Designing a minibinder for human mRNA turnover protein 4 homolog

Target sequence: MPKSKRDKKVSLTKTAKKGLELKQNLIEELRKCVDTYKYLFIFSVANMRNSKLKDIRNAWKHSRMFFGKNKVMMVALGRSPSDEYKDNLHQVSKRLRGEVGLLFTNRTKEEVNEWFTKYTEMDYARAGNKAAFTVSLDPGPLEQFPHSMEPQLRQLGLPTALKRGVVTLLSDYEVCKEGDVLTPEQARVLKLFGYEMAEFKVTIKYMWDSQSGRFQQMGDDLPESASESTEESDSEDDD

Starting binder sequence: GIAAQLRGYSPRERRIILRARYRQLRRRYRRLYRRFMRNAARGNDDDDDLDLEVLAVMLMAQMVARAQ

The predicted pose of the binder on its target:
Amino acid sequence: MPKSKRDKKVSLTKTAKKGLELKQNLIEELRKCVDTYKYLFIFSVANMRNSKLKDIRNAWKHSRMFFGKNKVMMVALGRSPSDEYKDNLHQVSKRLRGEVGLLFTNRTKEEVNEWFTKYTEMDYARAGNKAAFTVSLDPGPLEQFPHSMEPQLRQLGLPTALKRGVVTLLSDYEVCKEGDVLTPEQARVLKLFGYEMAEFKVTIKYMWDSQSGRFQQMGDDLPESASESTEESDSEDDD
Amino acid sequence: GIAAQLRGYSPRERRIILRARYRQLRRRYRRLYRRFMRNAARGNDDDDDLDLEVLAVMLMAQMVARAQ
Repeated sequence: MPKSKRDKKVSLTKTAKKGLELKQNLIEELRKCVDTYKYLFIFSVANMRNSKLKDIRNAWKHSRMFFGKNKVMMVALGRSPSDEYKDNLHQVSKRLRGEVGLLFTNRTKEEVNEWFTKYTEMDYARAGNKAAFTVSLDPGPLEQFPHSMEPQLRQLGLPTALKRGVVTLLSDYEVCKEGDVLTPEQARVLKLFGYEMAEFKVTIKYMWDSQSGRFQQMGDDLPESASESTEESDSEDDD
Repeated sequence: GIAAQLRGYSPRERRIILRARYRQLRRRYRRLYRRFMRNAARGNDDDDDLDLEVLAVMLMAQMVARAQ
């Protein structure tokens, strides 16, 4: 039976209520994490890859990471001192701009910073990424490719031919210049030749302490174990 | 927080203030929720700002209720 106008309105309101409920559930999960964990960190992500973030979640099973949905996270934590869930959480909300997320954990700031400073993953750039450096190929045989791949290489734009059954690049070929926005073809060529130029990196920017309510920027507070330099920071901050 | 906003008031004054604020937030929530439902029934279901305002007022009302 075709839907009546009344049935269509009921279906539309059920869908809208489900959307509201999903946002409410996320807010409740965030607030539970605020009540459960000692520390909340704000991190930024360069060259975001969902699979890499999933790998980090698996490595940090006793912690919770949230990425995306910045406006929902702002409502959960509160936007001002008058509506914040815990002291100084409005300072966290002010930093939820761009490609950022939240990490709730009981691990110390030294453990967190050390782990994420060491954790980087190179990957192949995607169409739409900017090339990190110029790549040019010299003419000559391309013995890494079977002869059956020559048509695909030509379709990608490479000036190739088969010479004595061997795929051969006939002339200098510039795949990309530093700063170019990569086309799908350029990204594919870079991958075929093994040029990884996208670095997945998570940088810890800020920390909030649930016991004290202290909010601080990472990197301005040089932990004693992480810095042996004389610049205690020109600053002072010690808590 | 709400405790800081009430510093300097007596316990009786705090109860009066919190009851009034709760009633105001409940009225605002009901108006926003009716608007949300009206927009949804008309197929205007992509206003994330209204969704978040509904939830923010609900959360504030819950906070005030717990302080009572």

All structures and binding effects here are model predictions, so experiments might show something different.

1. Does the binder with p.Gly1Thr, p.Glu13Gln and p.Met63Gln hold the target more tightly? Prediction: seemingly not; its grip loosens. At the binder's tip, Thr1 keeps glycine's backbone hydrogen bond to target Pro81 and adds bonds to Glu84 and Asp87. Binder Gln63 also bonds to target Glu84, while position 13 stays unengaged. However, the pose shifts and binder Phe36 and Met37 lose packing, which may outweigh those gains. The starting design remains the parent.

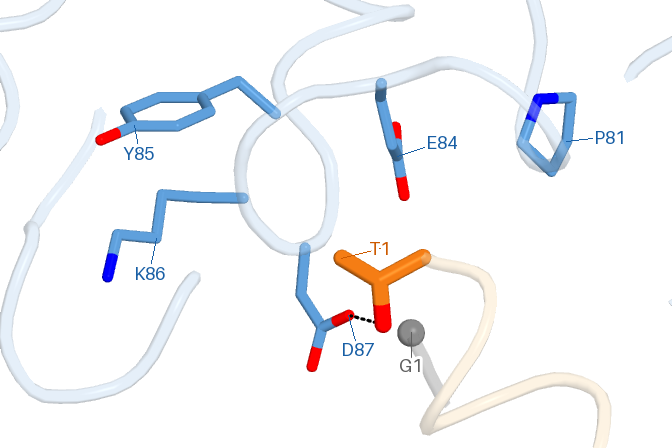
Replacement p.Gly1Thr beside target Pro81, Glu84 and Asp87, with the old side chain gray, the new one orange and target residues blue. Each close-up shows one of several predicted models, with close polar atoms joined by dashes; only those that persist from model to model count as bonds in the text.

2. Do p.Phe36Arg, p.Leu55Phe and p.Met58Leu make the association less stable? Prediction: yes, much less stable, and they are dropped. In binder helix 2, Phe36 lies against target Ala16, Lys17 and Leu20, a patch arginine only grazes. In helix 3, Phe55 keeps leucine's partners, but Leu58 draws away from target Gln24. Trading an aromatic ring for a charge beside nonpolar residues is one plausible cause.

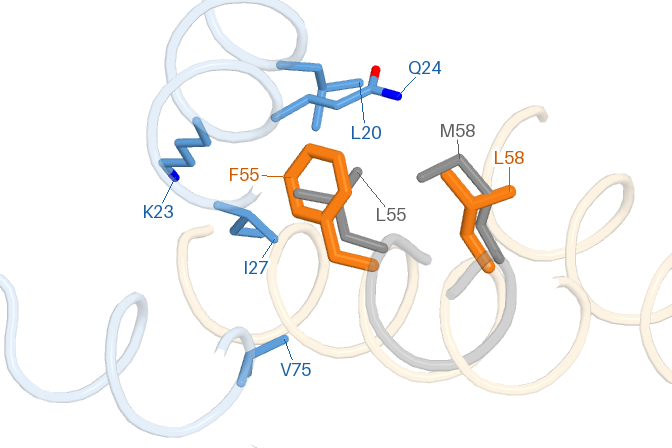
Replacements p.Leu55Phe and p.Met58Leu with target Leu20, Lys23, Gln24 and Ile27.

3. If we make p.Gly1Thr and p.Gln5Leu, do we lose affinity? Prediction: no, we gain it, and this becomes the parent. Thr1 again engages the target loop at Glu84, Lys86 and Asp87, offering a hydroxyl that glycine lacks. In binder helix 1, Leu5 rests on target Pro81 and Ser82, where glutamine hardly reached. Together, hydrogen bonding and nonpolar packing probably secure this loop.

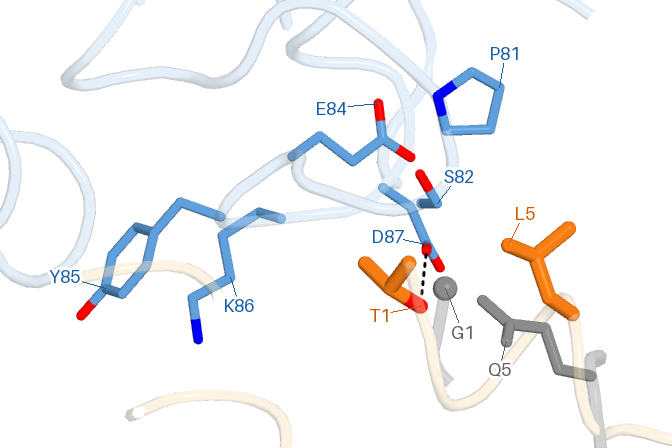
Replacements p.Gly1Thr and p.Gln5Leu with target Pro81, Ser82, Glu84 and Asp87.

4. Does the variant with p.Arg26Thr, p.Val54Tyr and p.Gln62Val hold on more tightly? Prediction: seemingly not; its grip loosens greatly, and the parent stays. Originally, binder Arg26 and Gln62 only brush target Ser4 and Asp7, and binder Val54 has no lasting partner. The variant cannot be placed reliably, so contacts cannot explain the loss.

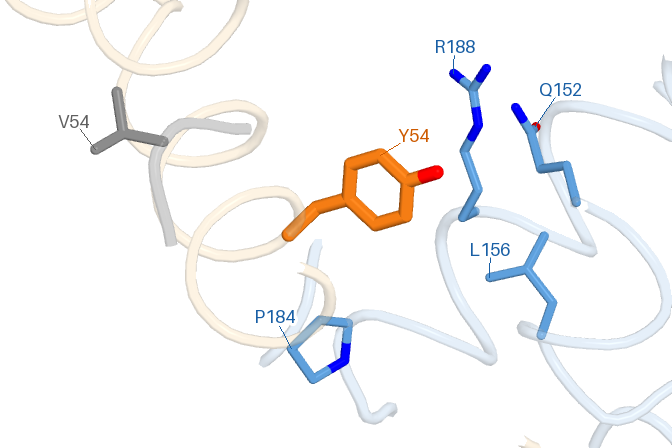
Replacement p.Val54Tyr with target Gln152, Leu156, Pro184 and Arg188, the parent overlaid on the new pose.

5. Do p.Thr1Ile, p.Ala56Trp and p.Leu59Tyr destabilize the association? Prediction: yes, it becomes less stable, so none is kept. Trp56 and Tyr59 add hydrogen bonds to target Asp83 and Glu28. But Ile1, lacking a hydroxyl, loses target Asp87, and binder Leu5 leaves the target loop as the pose shifts. The new bonds apparently fail to compensate.

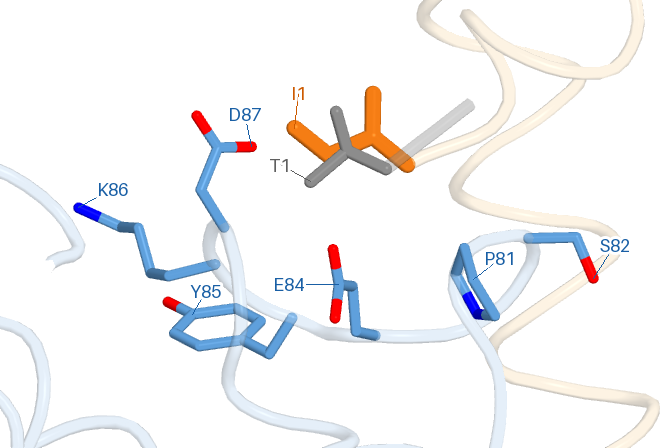
Replacement p.Thr1Ile with target Pro81, Glu84 and Asp87.

6. If we make p.Ile2Leu and p.Ala4Arg, do we lose affinity? Prediction: no, affinity is kept. Before and after, binder position 2 skims target Pro81 and Ser82, and position 4 skims target Asp87. A shifted pose trades contacts elsewhere, perhaps evenly. The parent is unchanged.

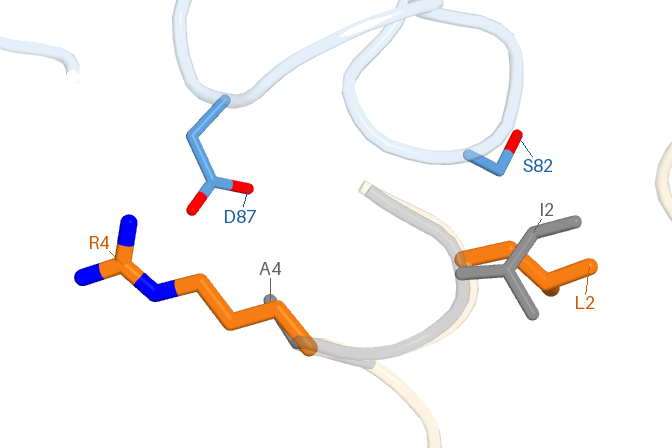
Replacements p.Ile2Leu and p.Ala4Arg with target Ser82 and Asp87.

7. Does the variant with p.Ala4Arg, p.Ala61Met and p.Met63Gln hold on more tightly? Prediction: seemingly yes, and it becomes the parent. In binder helix 3, Gln63 exchanges methionine's packing against target Tyr85 for a hydrogen bond to the Glu84 backbone. Arg4 lightly meets target Asp87 and Asn88, while position 61 stays unengaged. An amide and a positive charge may suit this acidic loop, though no single replacement can take the credit.

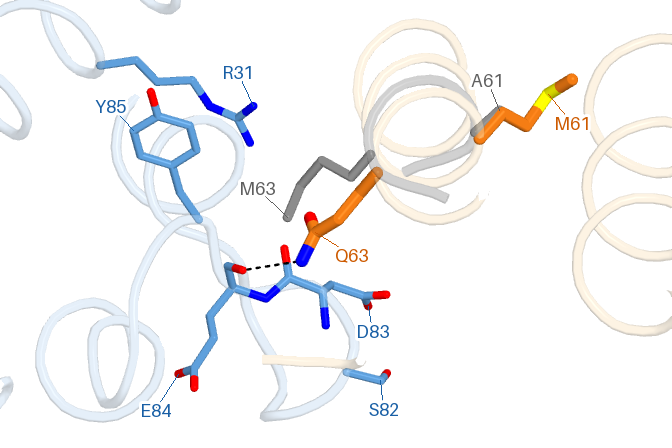
Replacements p.Met63Gln and p.Ala61Met with target Arg31, Glu84 and Tyr85.

8. Do p.Ala20Arg and p.Arg21Tyr make the association less stable? Prediction: no, stability is about the same, and the parent stays. Binder position 20 finds no regular partner either way, and position 21 swaps a glancing contact with target Asp83 for one with Ser82. This part of helix 2 seems peripheral.

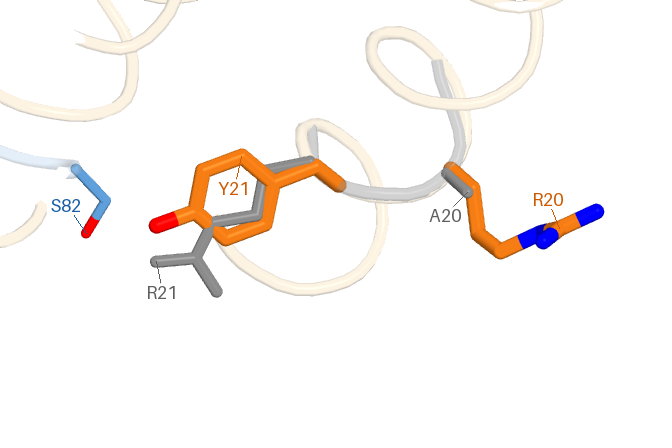
Replacements p.Arg21Tyr and p.Ala20Arg with target Ser82, the parent overlaid on the new pose.

9. If we make p.Thr1Phe and p.Asp51Trp, do we lose affinity? Prediction: yes, it falls sharply, and both are discarded. Phe1 loses all of threonine's hydrogen bonds, and binder Leu5 slips off the target loop. Trp51 presses against target Lys23, Lys71 and Val72 but forfeits aspartate's salt bridge to Lys23. Either bulky ring could be behind the altered pose.

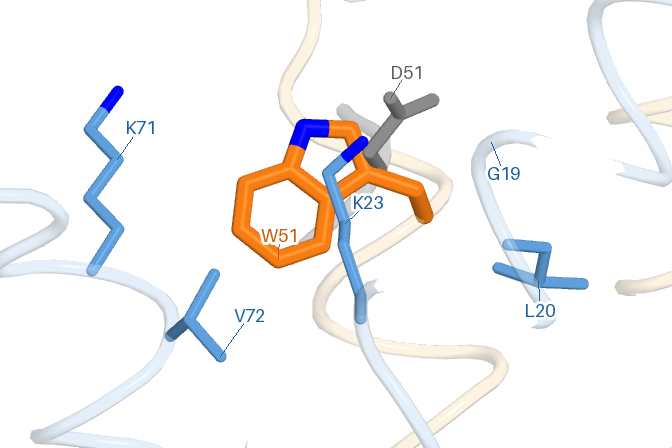
Replacement p.Asp51Trp with target Leu20, Lys23, Lys71 and Val72.

10. Does the variant with p.Leu52Tyr, p.Met58Asn and p.Leu59Met hold on more tightly? Prediction: seemingly not; its grip stays similar. Like the leucines they replace, Tyr52 covers target Lys23, Lys71, Val72 and Val75, and binder Met59 covers target Ile27 and Arg31. Position 58 remains marginal. Other sizeable hydrophobic groups appear able to supply this packing. The parent is retained.

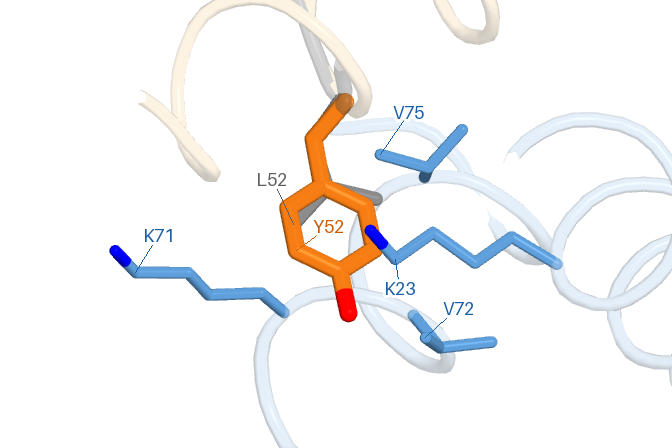
Replacement p.Leu52Tyr with target Lys23, Lys71, Val72 and Val75.

11. Do p.Leu5Val, p.Asp51Ile and p.Met60His destabilize the association? Prediction: no, stability hardly changes, and the parent stays. Val5 preserves the packing against target Pro81 and Ser82. Ile51 still lies against target Leu20 and Lys23 without the salt bridge, while binder His60 adds a hydrogen bond to the target's Ser82 backbone. That bridge may therefore be dispensable, or its loss offset.

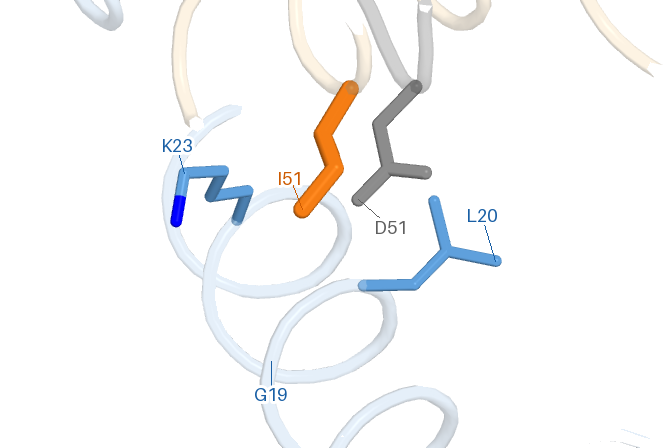
Replacement p.Asp51Ile with target Gly19, Leu20 and Lys23.

12. If we make p.Met60Tyr and p.Gln63Asn, do we lose affinity? Prediction: yes, affinity falls, so neither is kept. Tyr60 stays against target Asp83 and adds a hydrogen bond to Ser82, but binder Asn63 loses the bond to target Glu84. Asparagine, one carbon shorter than glutamine, may not reach, although the larger tyrosine could also contribute.

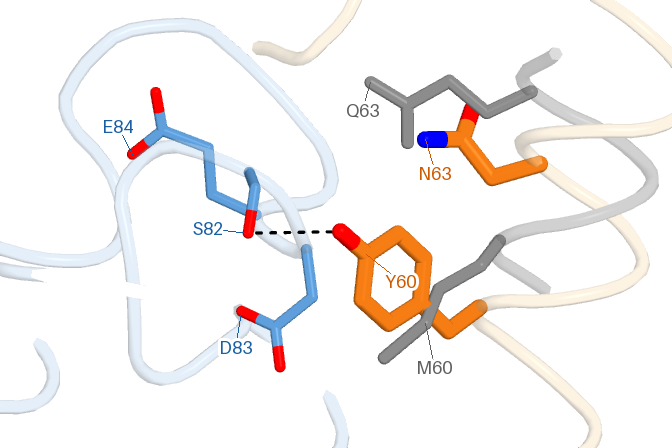
Replacements p.Gln63Asn and p.Met60Tyr with target Ser82, Asp83 and Glu84.

13. Does the variant with p.Thr1Gly, p.Ile2Leu and p.Leu59Ala hold on more tightly? Prediction: seemingly not; its grip loosens, and the parent stands. Gly1 makes backbone bonds to target Pro81 and Ser82 but gives up Glu84 and Asp87, and binder Leu2 and Leu5 lose touch with that loop. Ala59 bonds through its backbone to target Arg31 but lacks leucine's packing on Ile27 and Arg31. Removing side-chain atoms at either site probably costs useful contact.

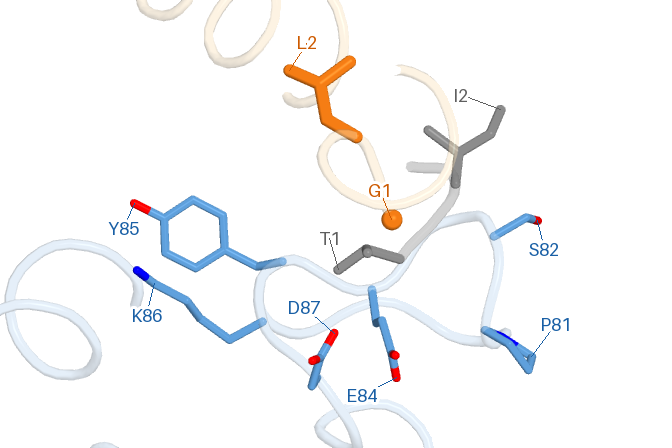
Replacements p.Thr1Gly and p.Ile2Leu with target Pro81, Ser82, Glu84 and Asp87.

14. Do p.Ile2Leu, p.Val57Thr and p.Ala67Leu make the association less stable? Prediction: no, it becomes slightly more stable, and all three carry forward. Leu2, like isoleucine, only grazes target Pro81 and Ser82, and binder positions 57 and 67 have no persistent partners before or after. The contacts leave this small gain unexplained.

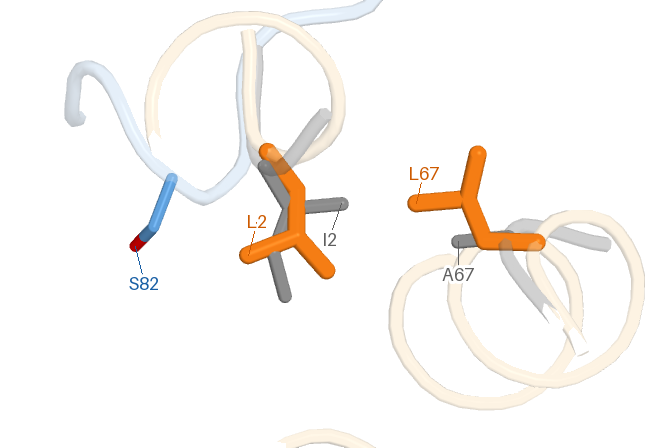
Replacements p.Ile2Leu and p.Ala67Leu with target Ser82.

15. If we make p.Glu53Asp, p.Met60Gln and p.Val64Ala, do we lose affinity? Prediction: no, it stays about level, and the parent is retained. The shorter Asp53 loses glutamate's salt bridge to target Arg79. Binder Gln60 still rests on target Asp83, and position 64 remains unengaged. New contacts elsewhere, including binder Ala40 with target Thr13, may compensate.

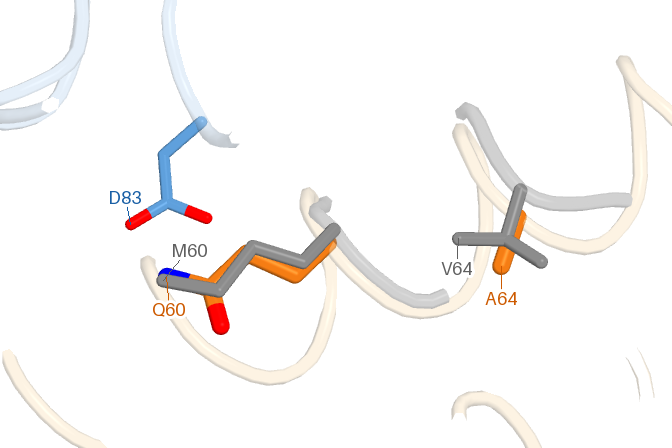
Replacements p.Met60Gln and p.Val64Ala with target Asp83.

The best design combines the replacements from rounds 3, 7 and 14, and is predicted to bind far better than the start.

Final binder sequence: TLARLLRGYSPRERRIILRARYRQLRRRYRRLYRRFMRNAARGNDDDDDLDLEVLATMLMMQQVARLQ

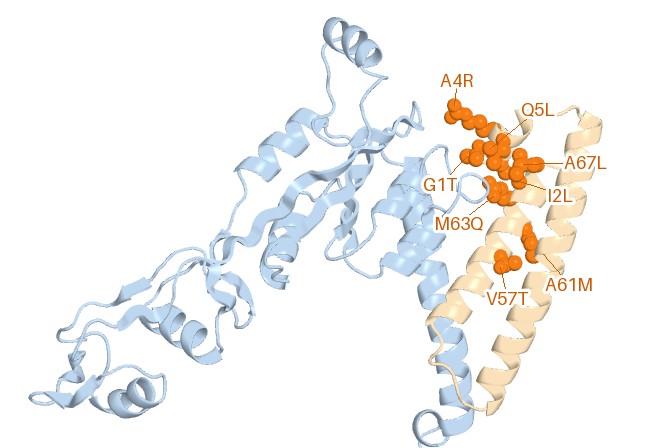
The final complex, with the target pale blue, the binder pale orange and side chains that differ from the start as orange spheres.

At the target loop from Pro81 to Asp87, the predictions favor a binder with a hydrogen-bonding threonine at position 1 together with a nonpolar leucine or valine at 5. Binder Arg4 ends up in a salt bridge with target Asp87, and position 60 covers target Asp83 with methionine, histidine or glutamine. Glutamine at 63 may help, although its backbone bond is not among the final design's main contacts.

Against the target helices, the predictions favor hydrophobic packing from binder Phe36, Leu52, Leu55 and Leu59, with tyrosine tolerated at 52 and methionine at 59. Around them, acidic binder residues 48, 49, 51 and 53 pair with target Lys23, Lys71 and Arg79, though the bridges from 51 and 53 each appear expendable.

The predictions lean against glycine, isoleucine or phenylalanine at binder position 1, arginine at 36, tryptophan at 51, alanine at 59 and asparagine at 63, as well as the trio of Thr26, Tyr54 and Val62. Each caution is an inference from replacements made in groups.